Mutational analysis of a minibinder against a Corynebacterium IrrE N-terminal-like domain-containing protein

The target was an IrrE N-terminal-like domain-containing protein from Corynebacterium, and the starting design was an 85-residue minibinder.

Target sequence: MRAITTDPNYWVIKEKLIVLTHEGGEKGRRYPGGIITLRSDLTHINRRCTLMHEIGHHIYGDIPTRDTCRSARQEQRAHKWAVEHLISEQAYRAAERLVGVHPGALAAELEVTTNYIELWRDIYRRVPY

Starting binder sequence: HILRMIKNMKVLIKVLERIKEVLPEVYEEVKESAKKFIGILKNNDLSKDQLRKILLAIISVIEDEEEREKAEKIVDEVVEEYFNQ

Backbone model:
């Protein structure tokens, strides 16, 4: 599945989600009824990544579980979904040409966390220059 | 704004009161569910549609379809009362 846009708001509209805020605790939360909350103190980049991650859980219909193996697979799948939809291959290659190969510079250019740059590379096995 | 956040809580309280009167057997379950959303209601300026959806999520814990439908009607009635004044 190829992402057409990297803006999480596309999915919020498409899936008819409600995005609100909460204070303290984890970065993002999901409630029944298509409700997502994001911690109010997140930076733009963290908010963008956290929102897409929560949308990933919504797309897969993830339900909280005490089974640590299933929980880990849910998180991994949601992160993979978020990375695939936040970073297109075209944008990644253009960013490397523009700012080089260091994860910090790429993260700033692509407006994602450095962890998501590293995850993107792991998924697509990108070798830096 | 603050006045709309106070309205959110007034609407929730009225829904809970009506559920206690009409559907007492599910009241405690709904009240417990509502606790999870109090932070949202106190900290967000909600549209009529958003508030309705949150209230429907709160009552979604009701397993019995007939009781859930009655609770949904209560939600709709209370929301209309507070937004059409």
């Amino acid at each position: 599945m190829r992402a057409i846009t990297t803006d999480p708001n596309y999915w919020v509209i498409k899936e008819k989600l409600i995005v609100l805020t909460h204070e303290g605790g984890e970065k993002g939360r999901r409630y029944p009824g298509g409700i997502i909350t994001l911690r109010s103190d997140l930076t733009h980049i963290n908010r963008r990544c956290t929102l897409m991650h929560e949308i990933g859980h919504h797309i897969y219909g993830d339900i909280p579980t005490r089974d640590t193996c299933r929980s880990a697979r849910q998180e991994q799948r949601a992160h993979k979904w978020a990375v695939e939809h936040l970073i297109s291959e075209q944008a990644y290659r253009a960013a490397e040409r523009l700012v080089g190969v260091h994860p910090g510079a790429l993260a700033a250019e692509l407006e994602v966390t450095t962890n998501y740059i590293e995850l993107w590379r792991d998924i697509y096995r990108r070798v830096p220059y | 704004h603050i006045l709309r956040m106070i309205k959110n809580m007034k609407v929730l309280i009225k829904v809970l009161e009506r559920i206690k009167e009409v559907l007492p057997e599910v009241y405690e379950e709904v009240k417990e569910s509502a606790k999870k959303f109090i932070g949202i209601l106190k900290n967000n300026d909600l549209s009529k549609d958003q508030l309705r959806k949150i209230l429907l999520a709160i009552i979604s814990v009701i397993e019995d379809e007939e009781e859930r439908e009655k609770a949904e009607k209560i939600v709709d009635e209370v929301v209309e009362e507070y937004f059409n004044q």

All structures and effects on binding described here were computed, and none was measured.

1. The first variant combined L46Q and K53D. Leu46, in a binder loop, had rested against the target's Leu20, and Lys53, in the binder's third helix, against the target's Ile18. According to the prediction, the variant bound worse than the starting design, which remained the running best. It could not be placed reliably on the target. Both mutations offered polar groups to hydrophobic strand residues, a plausible cost, although their effects could not be separated.

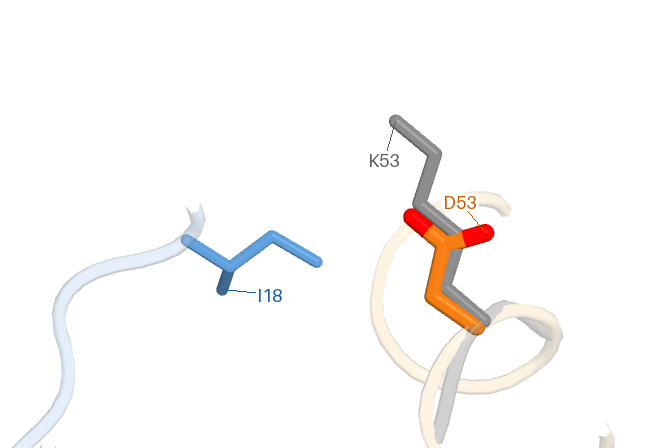
K53D beside the target's Ile18, with the variant laid onto the earlier design's pose, the old side chain in gray, the new one in orange and target residues in blue. Throughout, dashed lines are the polar contacts of just the one model drawn; only those that persist from model to model count as bonds in the text.

2. I40G removed a side chain from the binder's second helix that had lain against the target's Tyr31 and Thr37. Carrying this mutation, the modelled complex appeared less stable than the running best, and no dependable binding mode emerged. Glycine probably left the space beside these strand residues unfilled, and may also have weakened the helix.

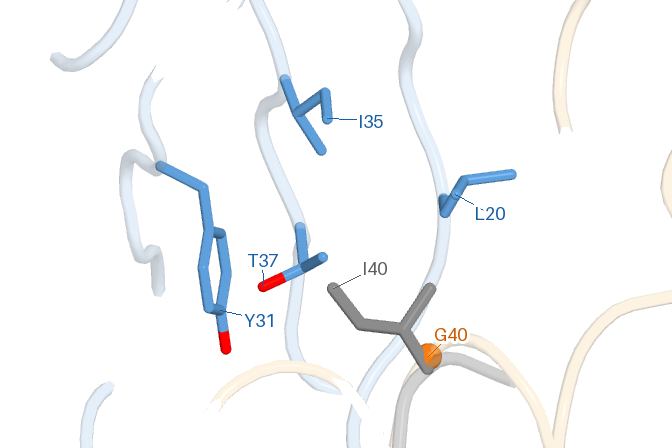
I40G laid onto the earlier design's pose, with the target's Leu20, Tyr31, Ile35 and Thr37.

3. S33Y and L46V were introduced together. Ser33, in the binder's second helix, had made no consistent contact, while Leu46 had met the target's Leu20. Predicted binding improved greatly, and this variant became the running best. Val46 preserved the contact with Leu20, and Tyr33 just reached the target's Pro32. Aromatic rings pair well with proline, but so light a contact hardly explained the size of the gain, and neither mutation could be credited alone.

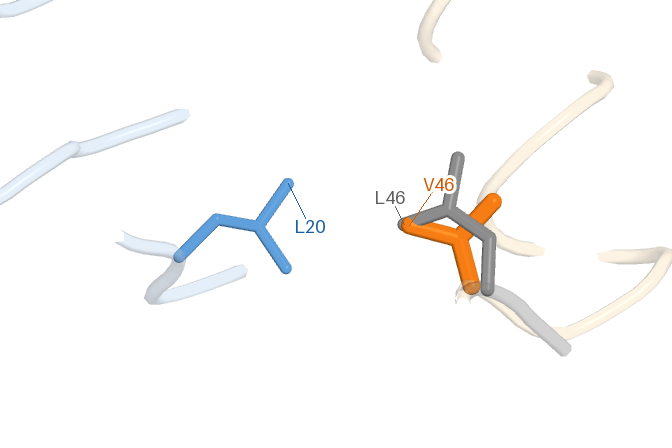
L46V next to the target's Leu20.

4. I40K replaced the binder's Ile40, which now sat against the target's Leu20 as well as Tyr31 and Thr37. In silico, affinity declined sharply relative to the running best, and the binder's position became uncertain. Lysine would have brought a charge into a largely nonpolar pocket. Together with the glycine result, this suggested that the site needed hydrophobic bulk.

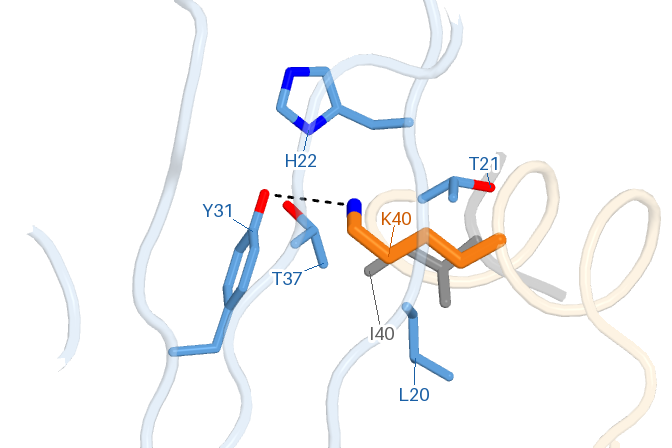
I40K among the target's Leu20, Thr21, His22, Tyr31 and Thr37.

5. K36E reversed a charge in the binder's second helix, where Lys36 had only grazed the target's Tyr31. The mutation raised predicted affinity and was carried forward with S33Y and L46V. Glu36 touched Tyr31 just as lightly, so the contacts did not account for the gain. An electrostatic cause was plausible, since the target's Arg29 lies two positions along the same strand and would favor an acidic neighbor.

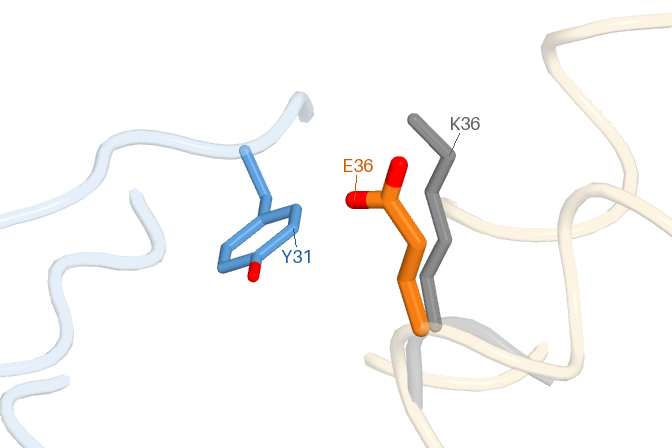
K36E alongside the target's Tyr31.

6. I54V shortened a residue of the binder's third helix that had been in marginal contact with the target's Leu20 and Ile35. The calculation placed the variant about level with the running best, and it was not retained. Val54 settled against Ile35. Valine shares the branched, nonpolar character of isoleucine, which was apparently enough here.

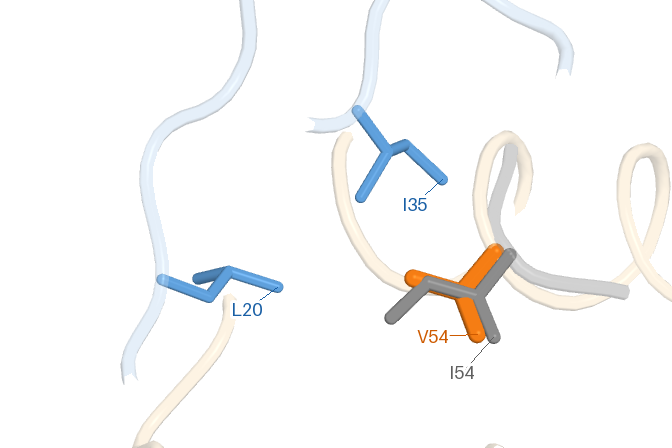
I54V with the target's Leu20 and Ile35.

7. E36D and F37V shortened adjacent binder residues facing the target's Tyr31, which Glu36 had brushed and Phe37 had pressed against. The variant was predicted to bind far worse than the running best. Asp36 lay against Tyr31, but Val37 had no consistent partner. Elsewhere, the binder's Tyr33 closed on the target's Tyr31 and Pro32, and its Ile54 on Ile35, while its Ala57 left Pro32. The lost reach at position 37 was a likely cause, though the aspartate may have contributed.

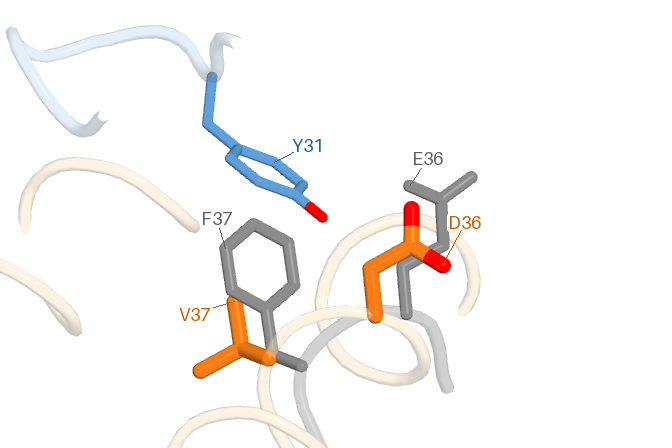
E36D and F37V near the target's Tyr31.

8. N44H altered the binder loop. Asn44 had leaned on the target's Leu20 and hydrogen-bonded to Thr21, including to its backbone. With histidine in its place, the computed complex appeared much less stable than the running best and had no well-defined arrangement. The small amide of asparagine can both donate and accept hydrogen bonds along a strand, and the bulkier ring probably could not reproduce that geometry.

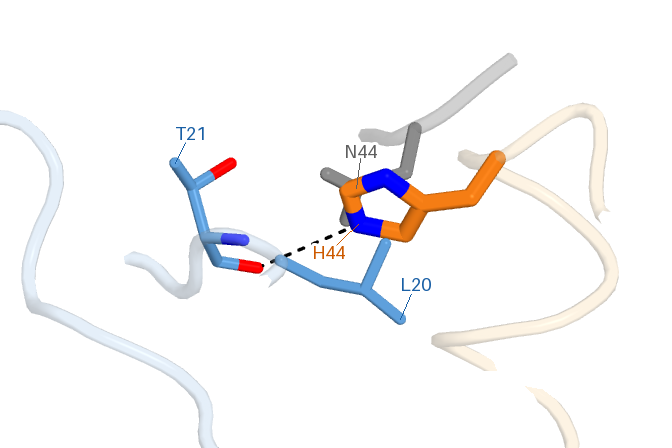
N44H beside the target's Leu20 and Thr21.

9. Q50K put a positive charge in the binder's third helix, where Gln50 had rested on the target's Ile18. Predicted binding deteriorated markedly. Lys50 scarcely reached Ile18, and the binder's Ala57 lost the target's Pro32 while Tyr33 moved against it. These shifts suggested a slight repositioning of the binder, perhaps because the charge was poorly accommodated, but did not fully explain so large a loss.

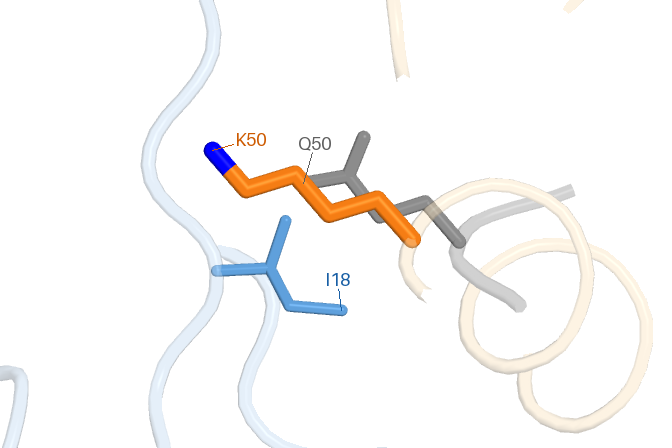
Q50K next to the target's Ile18.

10. F37D exchanged the binder's Phe37, which had lain against the target's Tyr31, for a short acidic residue. Modelled affinity fell far below that of the running best, and no reliable pose was found. Aspartate offered little nonpolar surface to the tyrosine ring and would be costly to bury. The result supported the suspicion raised by variant 7 that position 37 mattered.

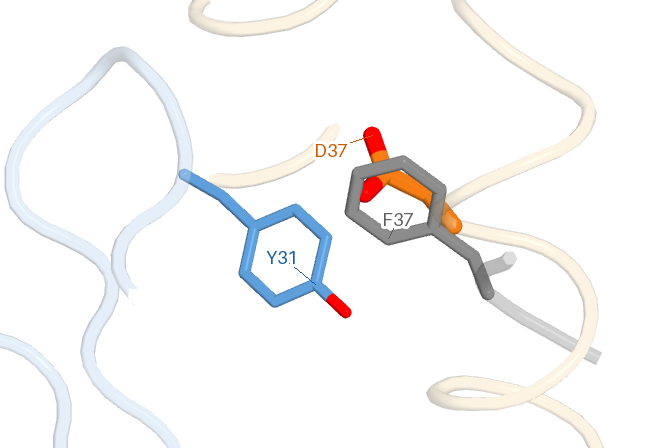
F37D facing the target's Tyr31.

11. N44L and V46F changed the binder loop at two points. Both original residues had contacted the target's Leu20, and Asn44 had also hydrogen-bonded to Thr21. The pair severely compromised predicted affinity, leaving the binder without a convincing placement. A leucine side chain cannot form hydrogen bonds, and phenylalanine may have crowded Leu20, but the two effects were not distinguished.

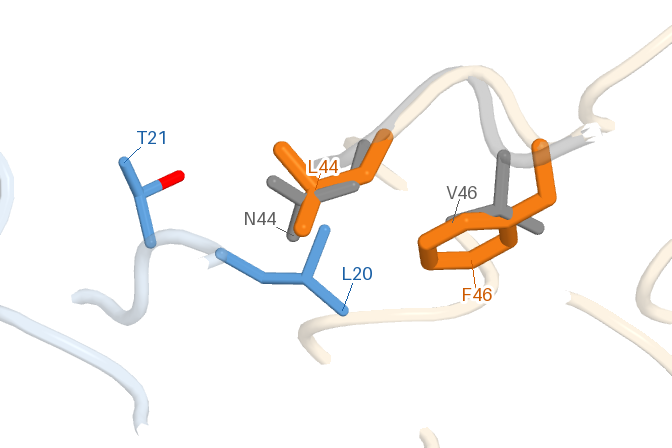
N44L and V46F laid onto the earlier design's pose, with the target's Leu20 and Thr21.

12. I54W introduced the largest side chain where the binder's Ile54 had lightly touched the target's Leu20 and Ile35. The prediction put this variant far below the running best and left its binding mode unresolved. Since valine had been tolerated, the likely problem was size, with too little room for an indole ring between the helix and the target's strands.

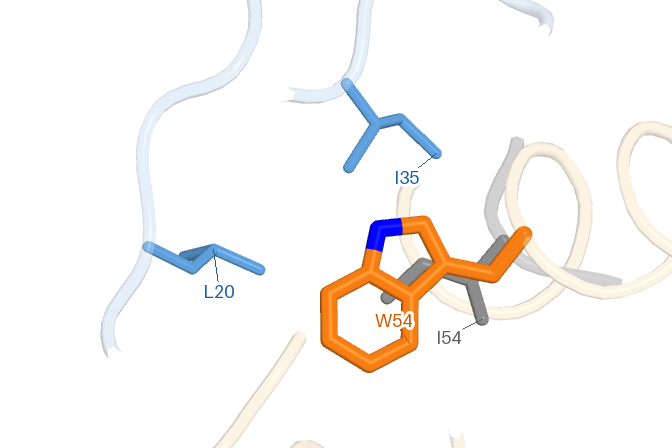
I54W with the target's Leu20 and Ile35.

13. Y33H substituted a smaller, more polar ring for the binder's Tyr33, which had skimmed the target's Tyr31 and Pro32. According to the prediction, the variant bound much worse than the running best. His33 made no lasting contact, presumably because it lacked the reach and nonpolar surface of tyrosine. Tyr33 thus seemed to contribute more than its faint contacts had implied.

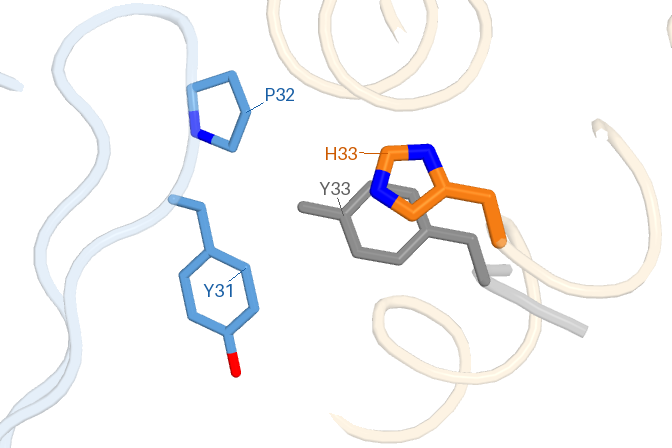
Y33H near the target's Tyr31 and Pro32.

14. F37E placed glutamate where the binder's Phe37 had met the target's Tyr31. The modelled complex appeared far less stable than the running best, and the binder could not be positioned with confidence. Extra length therefore did not rescue an acidic residue at this site. Negative charge had helped at neighboring position 36, but position 37 seemed to require a nonpolar surface.

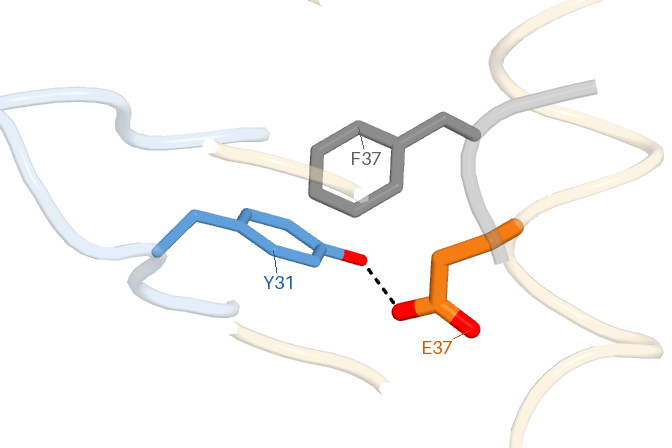
F37E facing the target's Tyr31.

15. Q50M and I54M put two methionines in the binder's third helix. Gln50 had contacted the target's Ile18, and Ile54 had lain at the margin of Leu20 and Ile35. Computed binding deteriorated steeply, with no trustworthy pose. Added hydrophobicity at position 50 did not suffice to hold the interface, and a longer, unbranched chain may have fitted poorly at position 54, though neither mutation was examined alone.

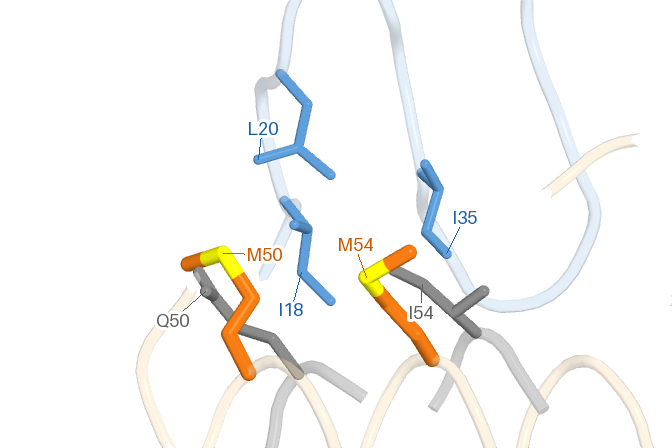
Q50M and I54M with the target's Ile18, Leu20 and Ile35.

16. Y33V and V46Y swapped the residue types at two binder positions. Tyr33 had grazed the target's Tyr31 and Pro32, and Val46 had sat against Leu20. In silico, affinity declined relative to the running best. Val33 contacted Pro32, as did the binder's Glu36 and Phe37, while Tyr46 lay on Leu20 and hydrogen-bonded to the backbone of Thr21. The binder's Asn44 lost both Leu20 and Thr21, bonding instead to the backbone of the target's Glu23. The binder had apparently shifted, and the new contacts seemed not to repay the loss of its original anchor.

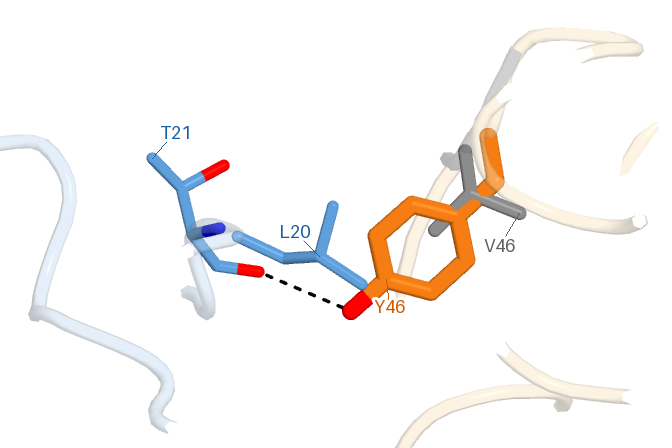
V46Y beside the target's Leu20 and Thr21, with the old binder laid onto the new pose.

17. S60T added a methyl group in the binder's third helix, where Ser60 had only just reached the target's Pro32. The mutation left predicted affinity essentially unchanged and was not kept. Thr60 made the same faint contact, as might be expected of a conservative change at the rim of the interface.

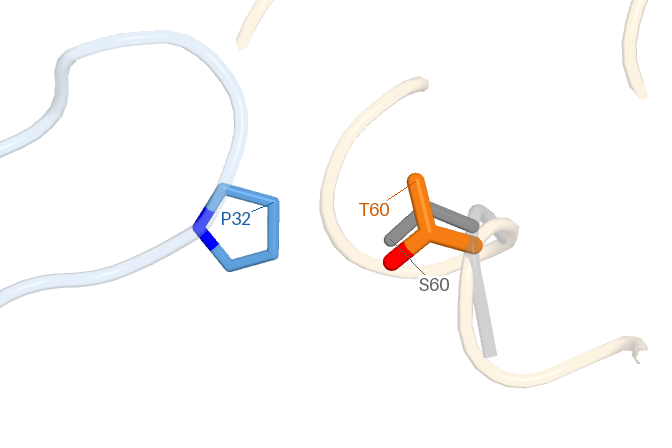
S60T near the target's Pro32.

18. F37M replaced the binder's aromatic contact with the target's Tyr31 by a flexible, nonpolar chain. The calculation placed the variant above the running best, which it succeeded. Met37 stayed against Tyr31, and the binder's Tyr33 now pressed on Tyr31 and Pro32 and hydrogen-bonded to the backbone of Pro32. Contacts were lost between the binder's Ile40, Val46 and Gln50 and the target's Tyr31, Leu20 and Ile18, respectively. Methionine probably supplied the nonpolar reach that valine and the acids lacked, while letting Tyr33 seat more closely.

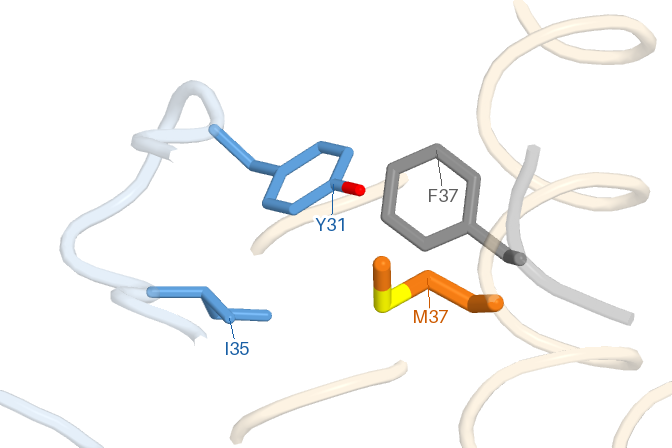
F37M with the target's Tyr31 and Ile35.

19. V61I enlarged a residue of the binder's third helix that had rested against the target's Pro32. The variant was predicted to bind about as well as the running best and was not adopted. Ile61 kept the same contact, suggesting that the extra carbon was accommodated but added little.

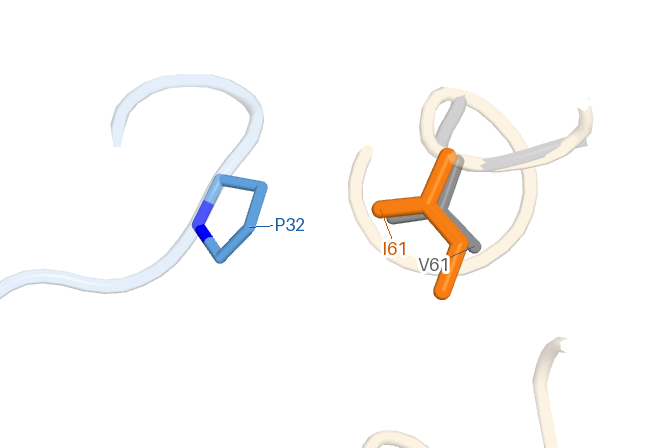
V61I next to the target's Pro32.

The best design overall was variant 18, which carried S33Y, K36E, F37M and L46V. It was predicted to bind far better than the starting design, through a confidently modelled interface.

Final binder sequence: HILRMIKNMKVLIKVLERIKEVLPEVYEEVKEYAKEMIGILKNNDVSKDQLRKILLAIISVIEDEEEREKAEKIVDEVVEEYFNQ

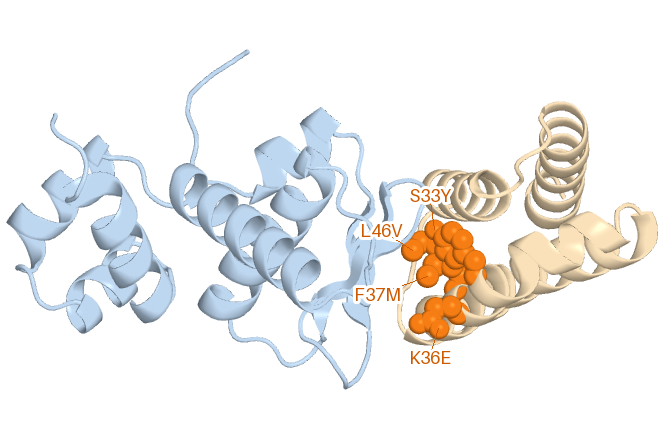
The final complex, with the target in pale blue, the binder in pale orange and the side chains that differ from the start as orange spheres.

Taken together, the predictions favored a binder that covered the target's Tyr31 and Pro32 with its second helix. Tyrosine at binder position 33 contacted both and bonded to the Pro32 backbone, and histidine was a poor substitute. Position 36 favored glutamate over lysine, and in the final model Glu36 formed a salt bridge with the target's Arg29 and a hydrogen bond with Tyr31. Position 37 called for a long nonpolar side chain, with methionine preferred to phenylalanine and acids strongly disfavored. Position 40, against the target's Leu20, His22 and Thr37, favored isoleucine over glycine or lysine.

In the binder loop, the predictions favored keeping Asn44 hydrogen-bonded to the target's Thr21, since every variant that replaced or displaced it fared worse. Valine at position 46 was retained, but was never assessed alone.

Along the third helix, the favored arrangement placed the binder's Lys53 against the target's Ile18, isoleucine or valine at position 54 by Leu20 and Ile35, and Ala57 against Gly33 and Ile35. Either valine or isoleucine served at position 61 on Pro32, and position 60 accepted serine or threonine. The predictions argued against tryptophan at position 54 and lysine at position 50, and more generally against adding charge opposite the target's hydrophobic strand residues.